# Mutations in a minibinder against UPF0102 protein XU08_C0002G0095

The target was UPF0102 protein XU08_C0002G0095 from Katanobacteria.

Target sequence: MDIGSYGENLARKFLEKKGFKLIEKNFKTPRWGEIDLVMRDGDTLVFVEVKTRSGSAAMLYGGPLGSINYHKMKSIQRAAQFFISSKNLNQEAARLDAVSIIVPDTGEPEIEHFPSISKL

Starting binder sequence: HKGISFEEYAAINLRPAMYKALKGLKLSAETKQRVTDVVVANFDKISNQDTAKEVLAAAGLDLTDDELDVIMDGGLELYLEWLRSQ

Structure prediction before any mutation:
């Protein structure tokens, strides 16, 4: 299992402990990006971007989330719009969250949840 | 089967969809027409915003990120229209 898949599983379990329910993993669109996790927080759809980094790389490149650039944000928003429309969920409350996973050389992974990083 | 493929739908509707998408941009009518022609001719090669930028740049059309967003949003709107028609 590569580090990205490992981080996604950690993020999923972390959010499930907070009461989130998994809807779908690794949702792909034909031309408009991918979503790492689609979850539900109560009645709200939550589209989750998971950022996994090694401990030393995370410290060198601007902290837990690093730079989520404009293009990545637009890609996630488009993929979320695709998901919502294709599943006929247009009336649902929805948001975009991020989860940072820092995997140290030794010790336990560091997990941080950033709610509502963008409007949908 | 009641519907048509997205490829068949796009062959008919992509040009009107691009005209609609580009309407509000601050580009000349000539530039909008050239962008539309290139996007229509190369739609099968456009798999994300980066490939859209590459295809347009190859035709001498250097669009801003905001302008490329308009194109990608227009394509997404067309796909969703097709999906609802199925």
């Amino acid at each position: 299992m590569d580090i990205g898949s490992y981080g996604e599983n950690l993020a999923r379990k972390f959010l499930e402990k907070k009461g989130f329910k998994l809807i779908e993993k690794n949702f792909k669109t034909p031309r408009w990006g991918e979503i790492d996790l689609v979850m539900r927080d109560g009645d709200t759809l939550v589209f989750v971007e998971v950022k996994t980094r090694s401990g030393s790389a995370a410290m060198l490149y601007g902290g837990p989330l690093g730079s989520i650039n404009y293009h990545k944000m637009k890609s996630i928003q488009r993929a979320a719009q695709f998901f919502i429309s294709s599943k006929n969920l247009n009336q649902e409350a929805a948001r975009l969250d991020a989860v940072s996973i820092i995997v140290p050389d030794t010790g336990e992974p560091e997990i941080e949840h950033f709610p509502s990083i963008s409007k949908l | 089967h009641k519907g048509i493929s997205f490829e068949e739908y796009a062959a008919i509707n992509l040009r009107p969809a691009m005209y609609k998408a580009l309407k509000g941009l601050k580009l000349s009518a000539e530039t909008k027409q050239r962008v539309t022609d290139v996007v229509v001719a190369n739609f099968d090669k456009i798999s994300n915003q980066d490939t859209a930028k590459e295809v347009l740049a190859a035709a001498g059309l250097d669009l801003t990120d905001d302008e490329l967003d308009v194109i990608m949003d227009g394509g997404l709107e067309l796909y969703l229209e097709w999906l609802r028609s199925q």

Nothing here was measured; every structure and every effect on binding was predicted by computation.

## Y19K

Y19, in binder helix 1, had no steady contact with the target. With Y19K, predicted affinity rose sharply over the starting design. The lysine made no steady contact either, so the interface did not explain the gain. This mutant became the reference, the best design so far and the basis for further mutations.

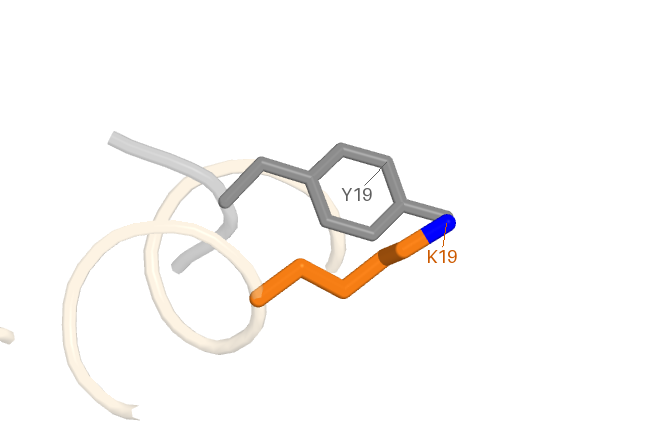
Y19K, with no target residue near enough to draw; close-ups show old side chains in gray, new ones in orange and target residues in blue. These views use one predicted model apiece and draw its polar contacts as dashes; the text follows the consensus of the predictions, so the two can differ.

## G75V

G75, in binder helix 4, only grazed target W32. The G75V mutant was predicted to bind about as well as the reference and was not kept. Valine packed against W32, but binder F6 lost its contact with that ring, so one hydrophobic contact may simply have replaced another.

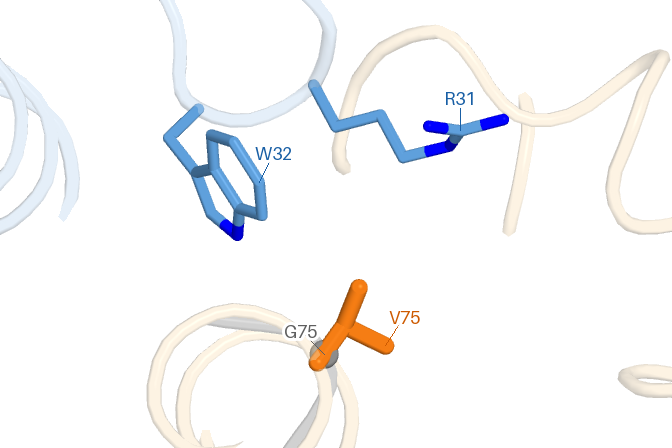
G75V beside target R31 and W32.

## K53G/L83R

K53, in binder helix 3, had no stable target partner, while L83 in helix 4 rested against target S85. Between this mutant and the reference, the better predicted binder was the reference, by far. The mutant could not be placed reliably on the target, which left no contacts to interpret and no way to assign the loss to either mutation.

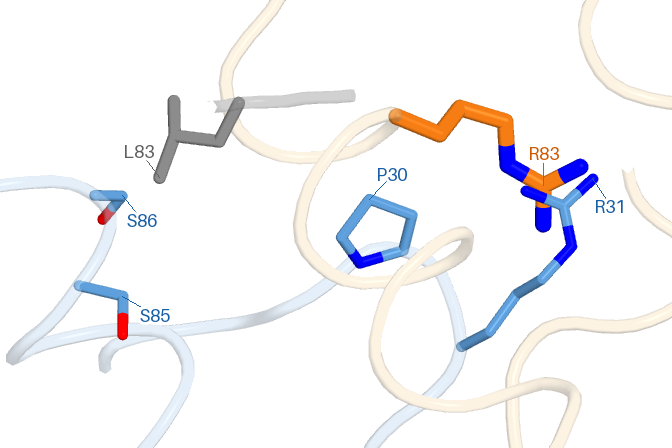
L83R laid onto the reference pose, with target P30, R31, S85 and S86.

## K53G

This mutant changed only binder K53, which lacked steady target contacts. With K53G alone, predicted affinity held about level, and the reference stayed. Glycine also formed no lasting contact. The preceding loss therefore seemed to involve L83R, either itself or in combination with a helix loosened by glycine.

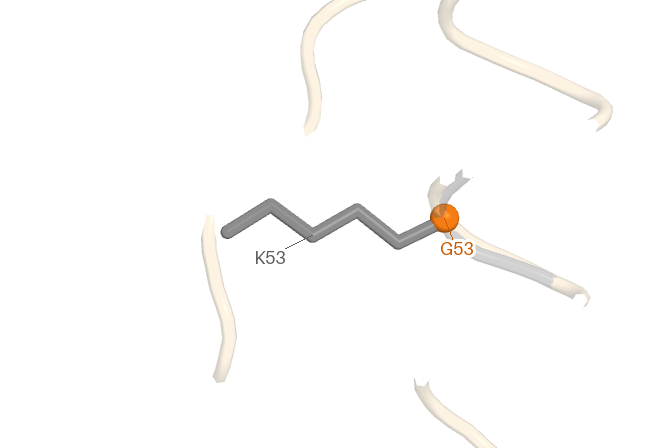
K53G, with no target residue close enough to show.

## F6A/D73W

F6, in binder helix 1, lay against target W32, and D73 in helix 4 formed salt bridges with target K74 and R78. The F6A/D73W mutant was predicted to bind far worse and was dropped. No dependable bound arrangement emerged. Losing an aromatic contact and replacing an acid with a bulky ring could each have contributed.

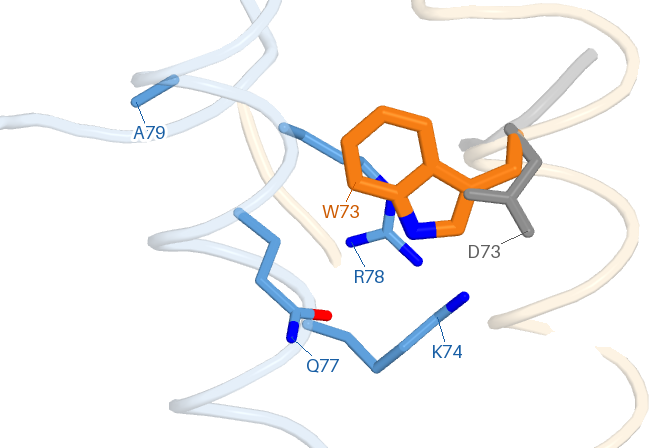
D73W laid onto the reference pose, with target K74, Q77, R78 and A79.

## F6Q/D73Y

The same binder residues, F6 on target W32 and D73 paired with target K74 and R78, became glutamine and tyrosine. Of the two designs, the reference was by a wide margin the stronger predicted binder. The mutant's position on the target was uncertain. Glutamine probably made a poor substitute for a hydrophobic ring, and tyrosine lacked the negative charge, but their effects were not separable here.

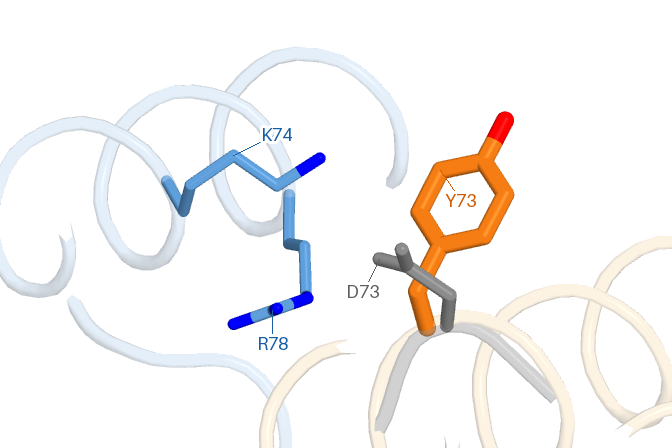
D73Y laid onto the reference pose, with target K74 and R78.

## D73Y

Here binder D73, the salt-bridge partner of target K74 and R78, changed alone. When the binder carried D73Y, its computed affinity fell steeply, and the reference stood.

Tyrosine packed against target R78 and Q81. Binder D65 and D66 picked up contacts with target Y70, and binder D69 gained a salt bridge to target K74 while losing a hydrogen bond to target H71. Binder F6 left target W32, and binder F43 lost its backbone hydrogen bond to target R31. The new contacts apparently could not replace an acid serving two positive side chains.

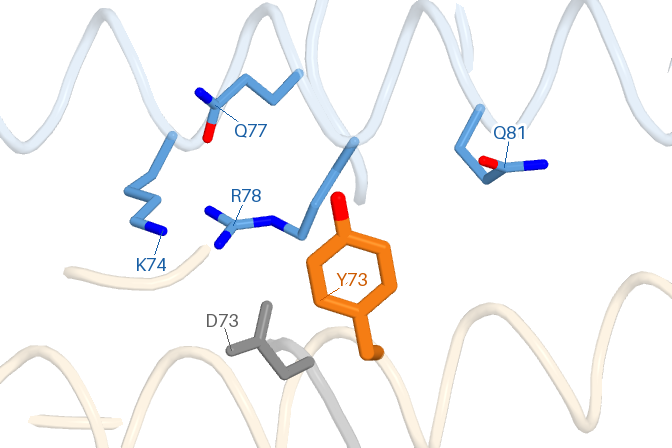
D73Y with target K74, Q77, R78 and Q81.

## D65P/L76Y

In binder helix 4, D65 touched target H71, and L76 nestled among target W32, R78, Q81 and F82. The D65P/L76Y mutant bound far worse in the prediction and was set aside. It yielded no trustworthy complex. Tyrosine may have crowded the leucine's site, or proline may have disturbed the helix.

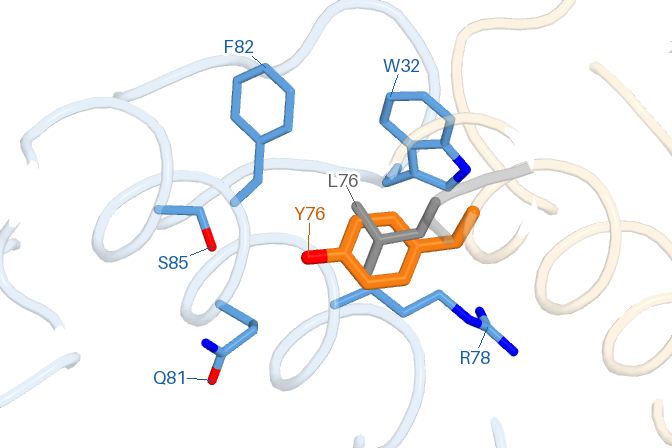
L76Y with target W32, R78, Q81, F82 and S85.

## D65L

Binder D65, which lay against target H71 without a salt bridge, became leucine. Of the mutant and the reference, the better predicted binder was the mutant, so D65L was carried forward. Leucine touched the same histidine. A nonpolar side chain plausibly suited packing against that ring better than a carboxylate, which is costly to shield from water.

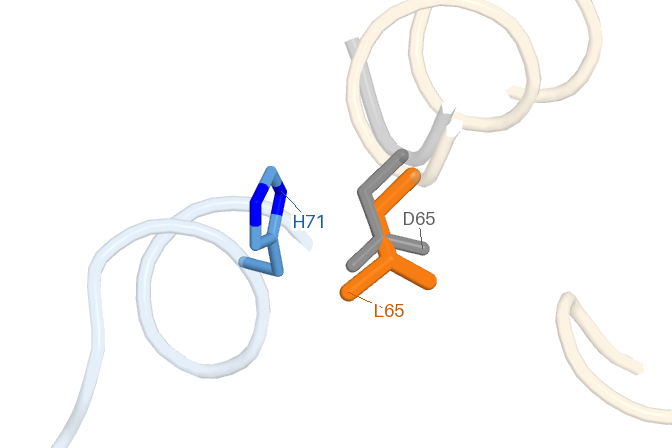
D65L beside target H71.

## F6L

Binder F6 contacted target W32 from helix 1. With F6L, expected affinity dropped greatly, and phenylalanine was retained. Leucine made no steady target contact. Hydrophobicity alone seemed insufficient here, with the reach and flat face of the aromatic ring probably needed to meet the tryptophan.

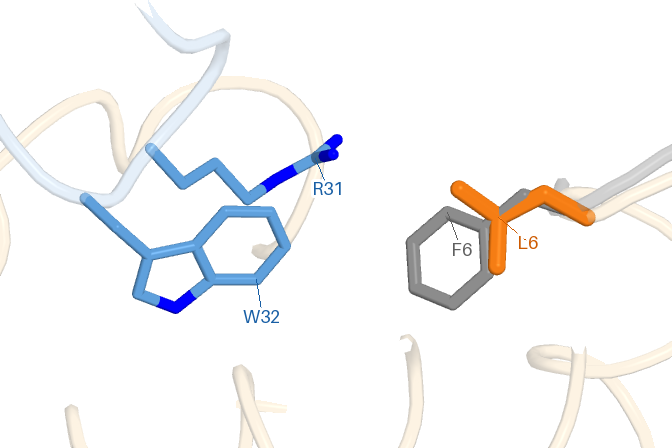
F6L with target R31 and W32.

## F43Y/D69M

F43, in binder helix 2, held target R31 through packing and a backbone hydrogen bond. Binder D69, in helix 4, hydrogen-bonded to target H71, touched K74, and made a salt bridge and a backbone hydrogen bond with R78. The F43Y/D69M mutant was predicted to bind much more weakly and was discarded.

Tyrosine preserved both R31 contacts, whereas methionine only packed against target Y70, H71 and K74. Binder D73 also lost its salt bridge to K74, although binder M72 gained contact with R31. The lost polar network was the likelier cause, but neither mutation was tested alone.

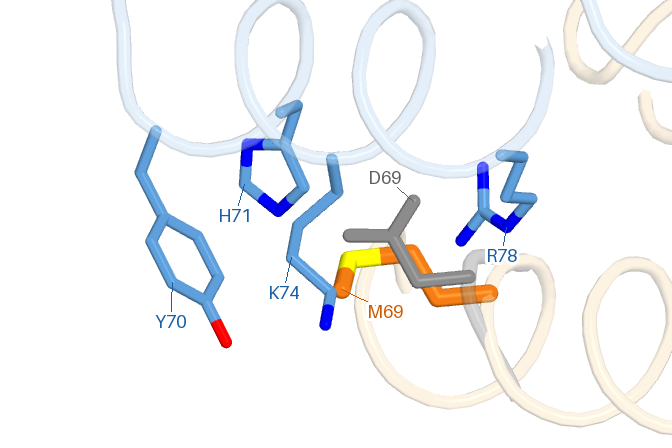
D69M with target Y70, H71, K74 and R78.

## V55I/L83R

V55, in binder helix 3, had no steady target contact, and binder L83 leaned on target S85. Between mutant and reference, the predictions favored the mutant, which became the new reference.

I55 also lacked a steady contact. R83 kept the packing and added hydrogen bonds to the target's S85 backbone and to N88, while binder L76 lost contact with target F82. The new bonds may have helped, but L83R had also been part of the large loss with K53G. Its effect probably depended on the surrounding sequence, and a contribution from V55I could not be excluded.

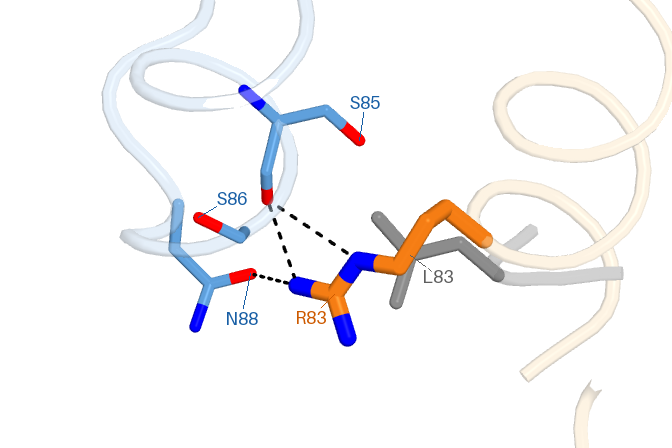
L83R with target S85, S86 and N88.

## F43I/G75K

Binder F43 packed against target R31 and bonded to it through the backbone, while binder G75 scarcely reached target W32. With F43I/G75K, predicted affinity fell a long way, and neither mutation was kept.

Isoleucine retained only the packing. Lysine lay against R31 and W32 and hydrogen-bonded to the R31 backbone, and binder S47 gained backbone bonds with target W32 and G33. However, binder I46 and M72 lost their backbone bonds to R31 and W32, respectively. The pair seemed to rearrange the hold on this target loop unfavorably, perhaps partly by putting a positive charge beside R31.

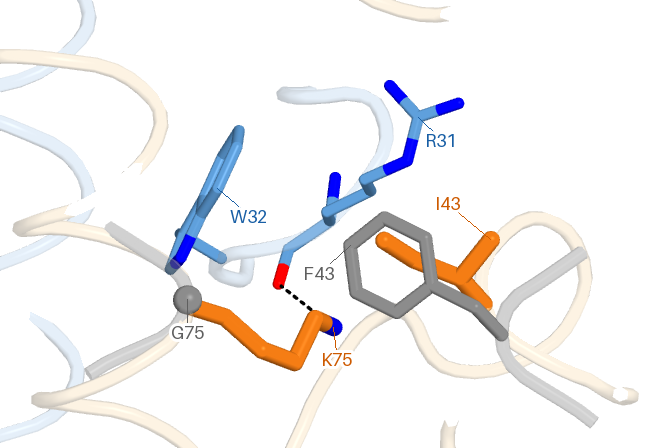
F43I/G75K with target R31 and W32.

## M72R

M72, in binder helix 4, made a backbone hydrogen bond to target W32 and packed against target R78. The M72R mutant was modelled as a far weaker binder and was not adopted. No reliable pose was found. Repulsion between the new arginine and R78 was a plausible cause.

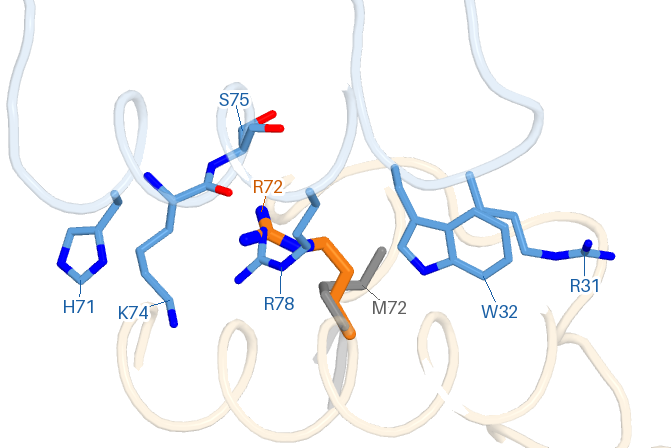
M72R laid onto the reference pose, with target residues including W32, K74 and R78.

## S47D/N48E

In a binder loop, S47 brushed target P30 and R31, and N48 brushed R31 alone. Neither this mutant nor the reference was clearly the better predicted binder, so the reference remained. Both acids stayed at the fringe of the interface, apparently too loosely engaged to benefit from the arginine's charge.

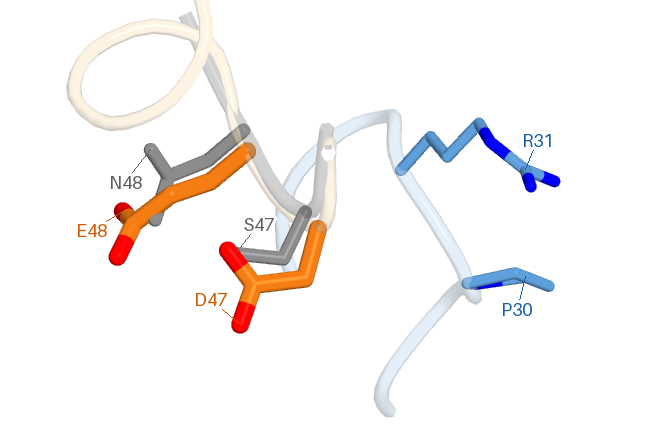
S47D/N48E near target P30 and R31.

## F43S

Binder F43 offered target R31 both a packing surface and a backbone hydrogen bond. When the binder carried F43S, computed affinity fell sharply, and the mutation was rejected. Serine kept the hydrogen bond but lost the packing, suggesting that the ring lying against the arginine supplied much of this position's value.

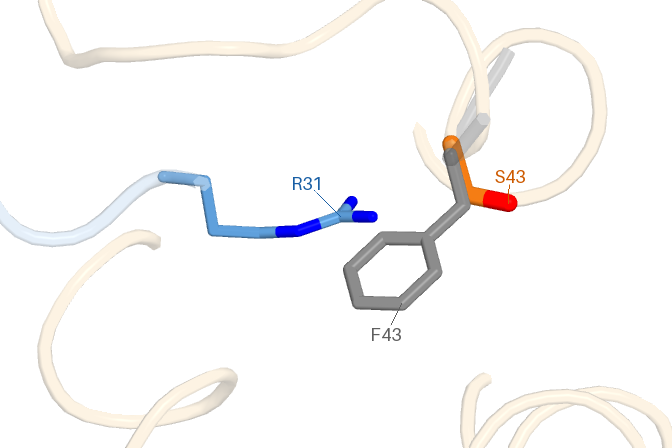
F43S beside target R31.

## D73T/L76E

Binder D73 paired with target K74 and R78, and binder L76 sat against target W32, R78 and Q81. The D73T/L76E mutant was predicted to bind far worse and went no further. Its placement on the target was unresolved. Threonine removed the charge, as D73Y had, and glutamate put a charge into a packing site, so either or both could have been responsible.

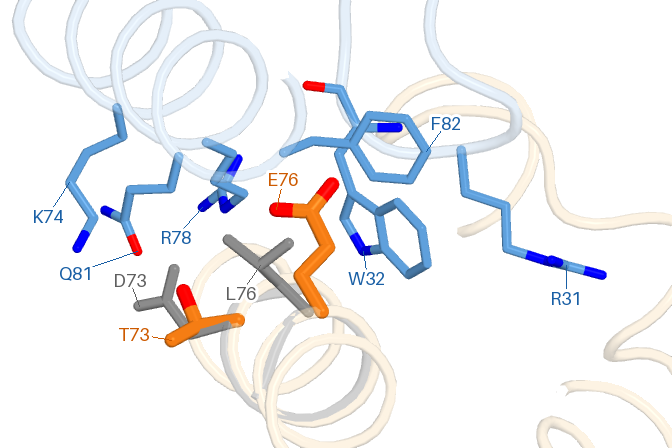
D73T/L76E laid onto the reference pose, with target residues including W32, K74, R78 and Q81.

## Y79W

Y79, in binder helix 4, lay against target W32 and F82. Of the mutant and the reference, neither had a clear edge in predicted binding, and tyrosine stayed. Tryptophan kept both contacts and reached target S85 and S86. Binder L76 regained F82, and binder R83 bonded to the S86 backbone. Either ring seemed adequate, and the extra contacts brought no evident benefit.

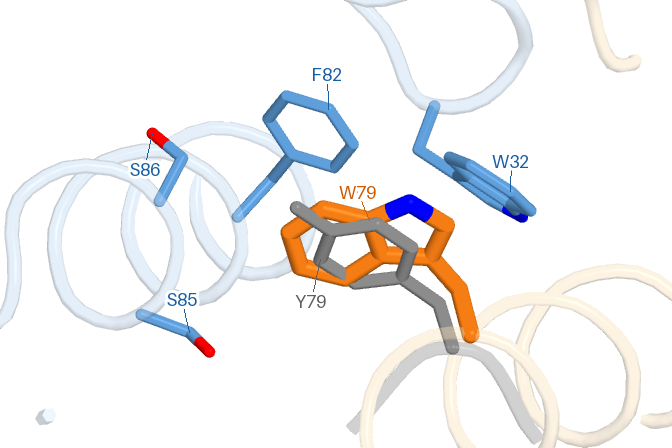
Y79W with target W32, F82, S85 and S86.

## S47E

Binder loop residue S47 made only glancing contact with target P30 and R31. With S47E, predicted affinity was essentially unchanged, and the reference was retained. The longer acid engaged those residues no more closely, consistent with a tolerant position at the edge of the site.

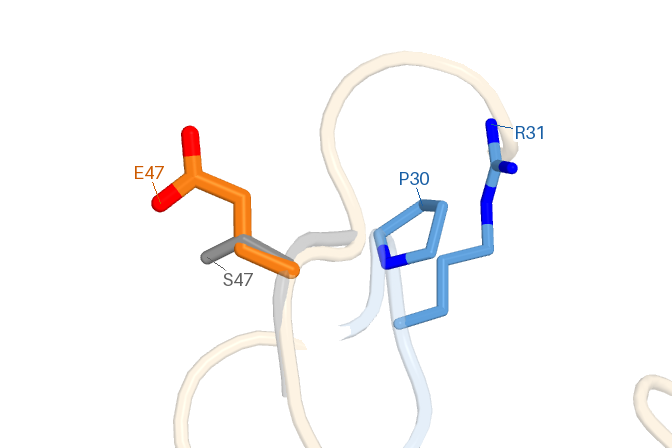
S47E near target P30 and R31.

## Y19K/V55I/D65L/L83R

The best design overall carried Y19K/V55I/D65L/L83R. It was predicted to bind far better than the starting design, and its interface was modelled with confidence.

Final binder sequence: HKGISFEEYAAINLRPAMKKALKGLKLSAETKQRVTDVVVANFDKISNQDTAKEILAAAGLDLTLDELDVIMDGGLELYLEWRRSQ

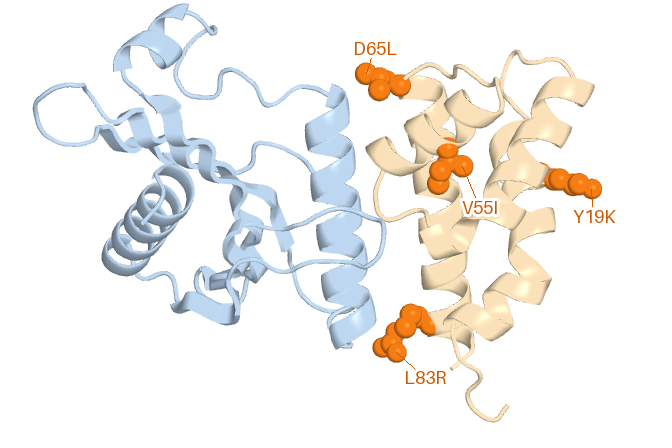
The whole final complex, with the target pale blue, the binder pale orange and the side chains of Y19K/V55I/D65L/L83R as orange spheres.

## What the predictions favored

At the target's R31 and W32 loop, the predictions favored aromatic side chains at binder positions 6 and 43, along with backbone hydrogen bonds from binder F43, I46 and M72. Position 79 accepted tyrosine or tryptophan against target W32 and F82. Opposite target K74 and R78, they favored aspartate at binder 73 and uncharged methionine at 72. Aspartate at 69 and leucine at 76 also appeared important, although both were changed only in double mutants.

Toward the ends of the binder's helix 4, leucine was preferred at 65, against target H71. Arginine at 83, reaching target S85 and N88, was favored together with I55. K19 gave a large predicted gain that no contact explained.

The changes to avoid were shrinking the rings at binder 6 or 43, removing the acids facing the target's basic residues, and placing a positive charge at 72. Bulk or charge at 76 and lysine at 75 were also suspect, on paired evidence only. Acids at 47 and 48, or extra packing at 75 and 79, offered no predicted advantage.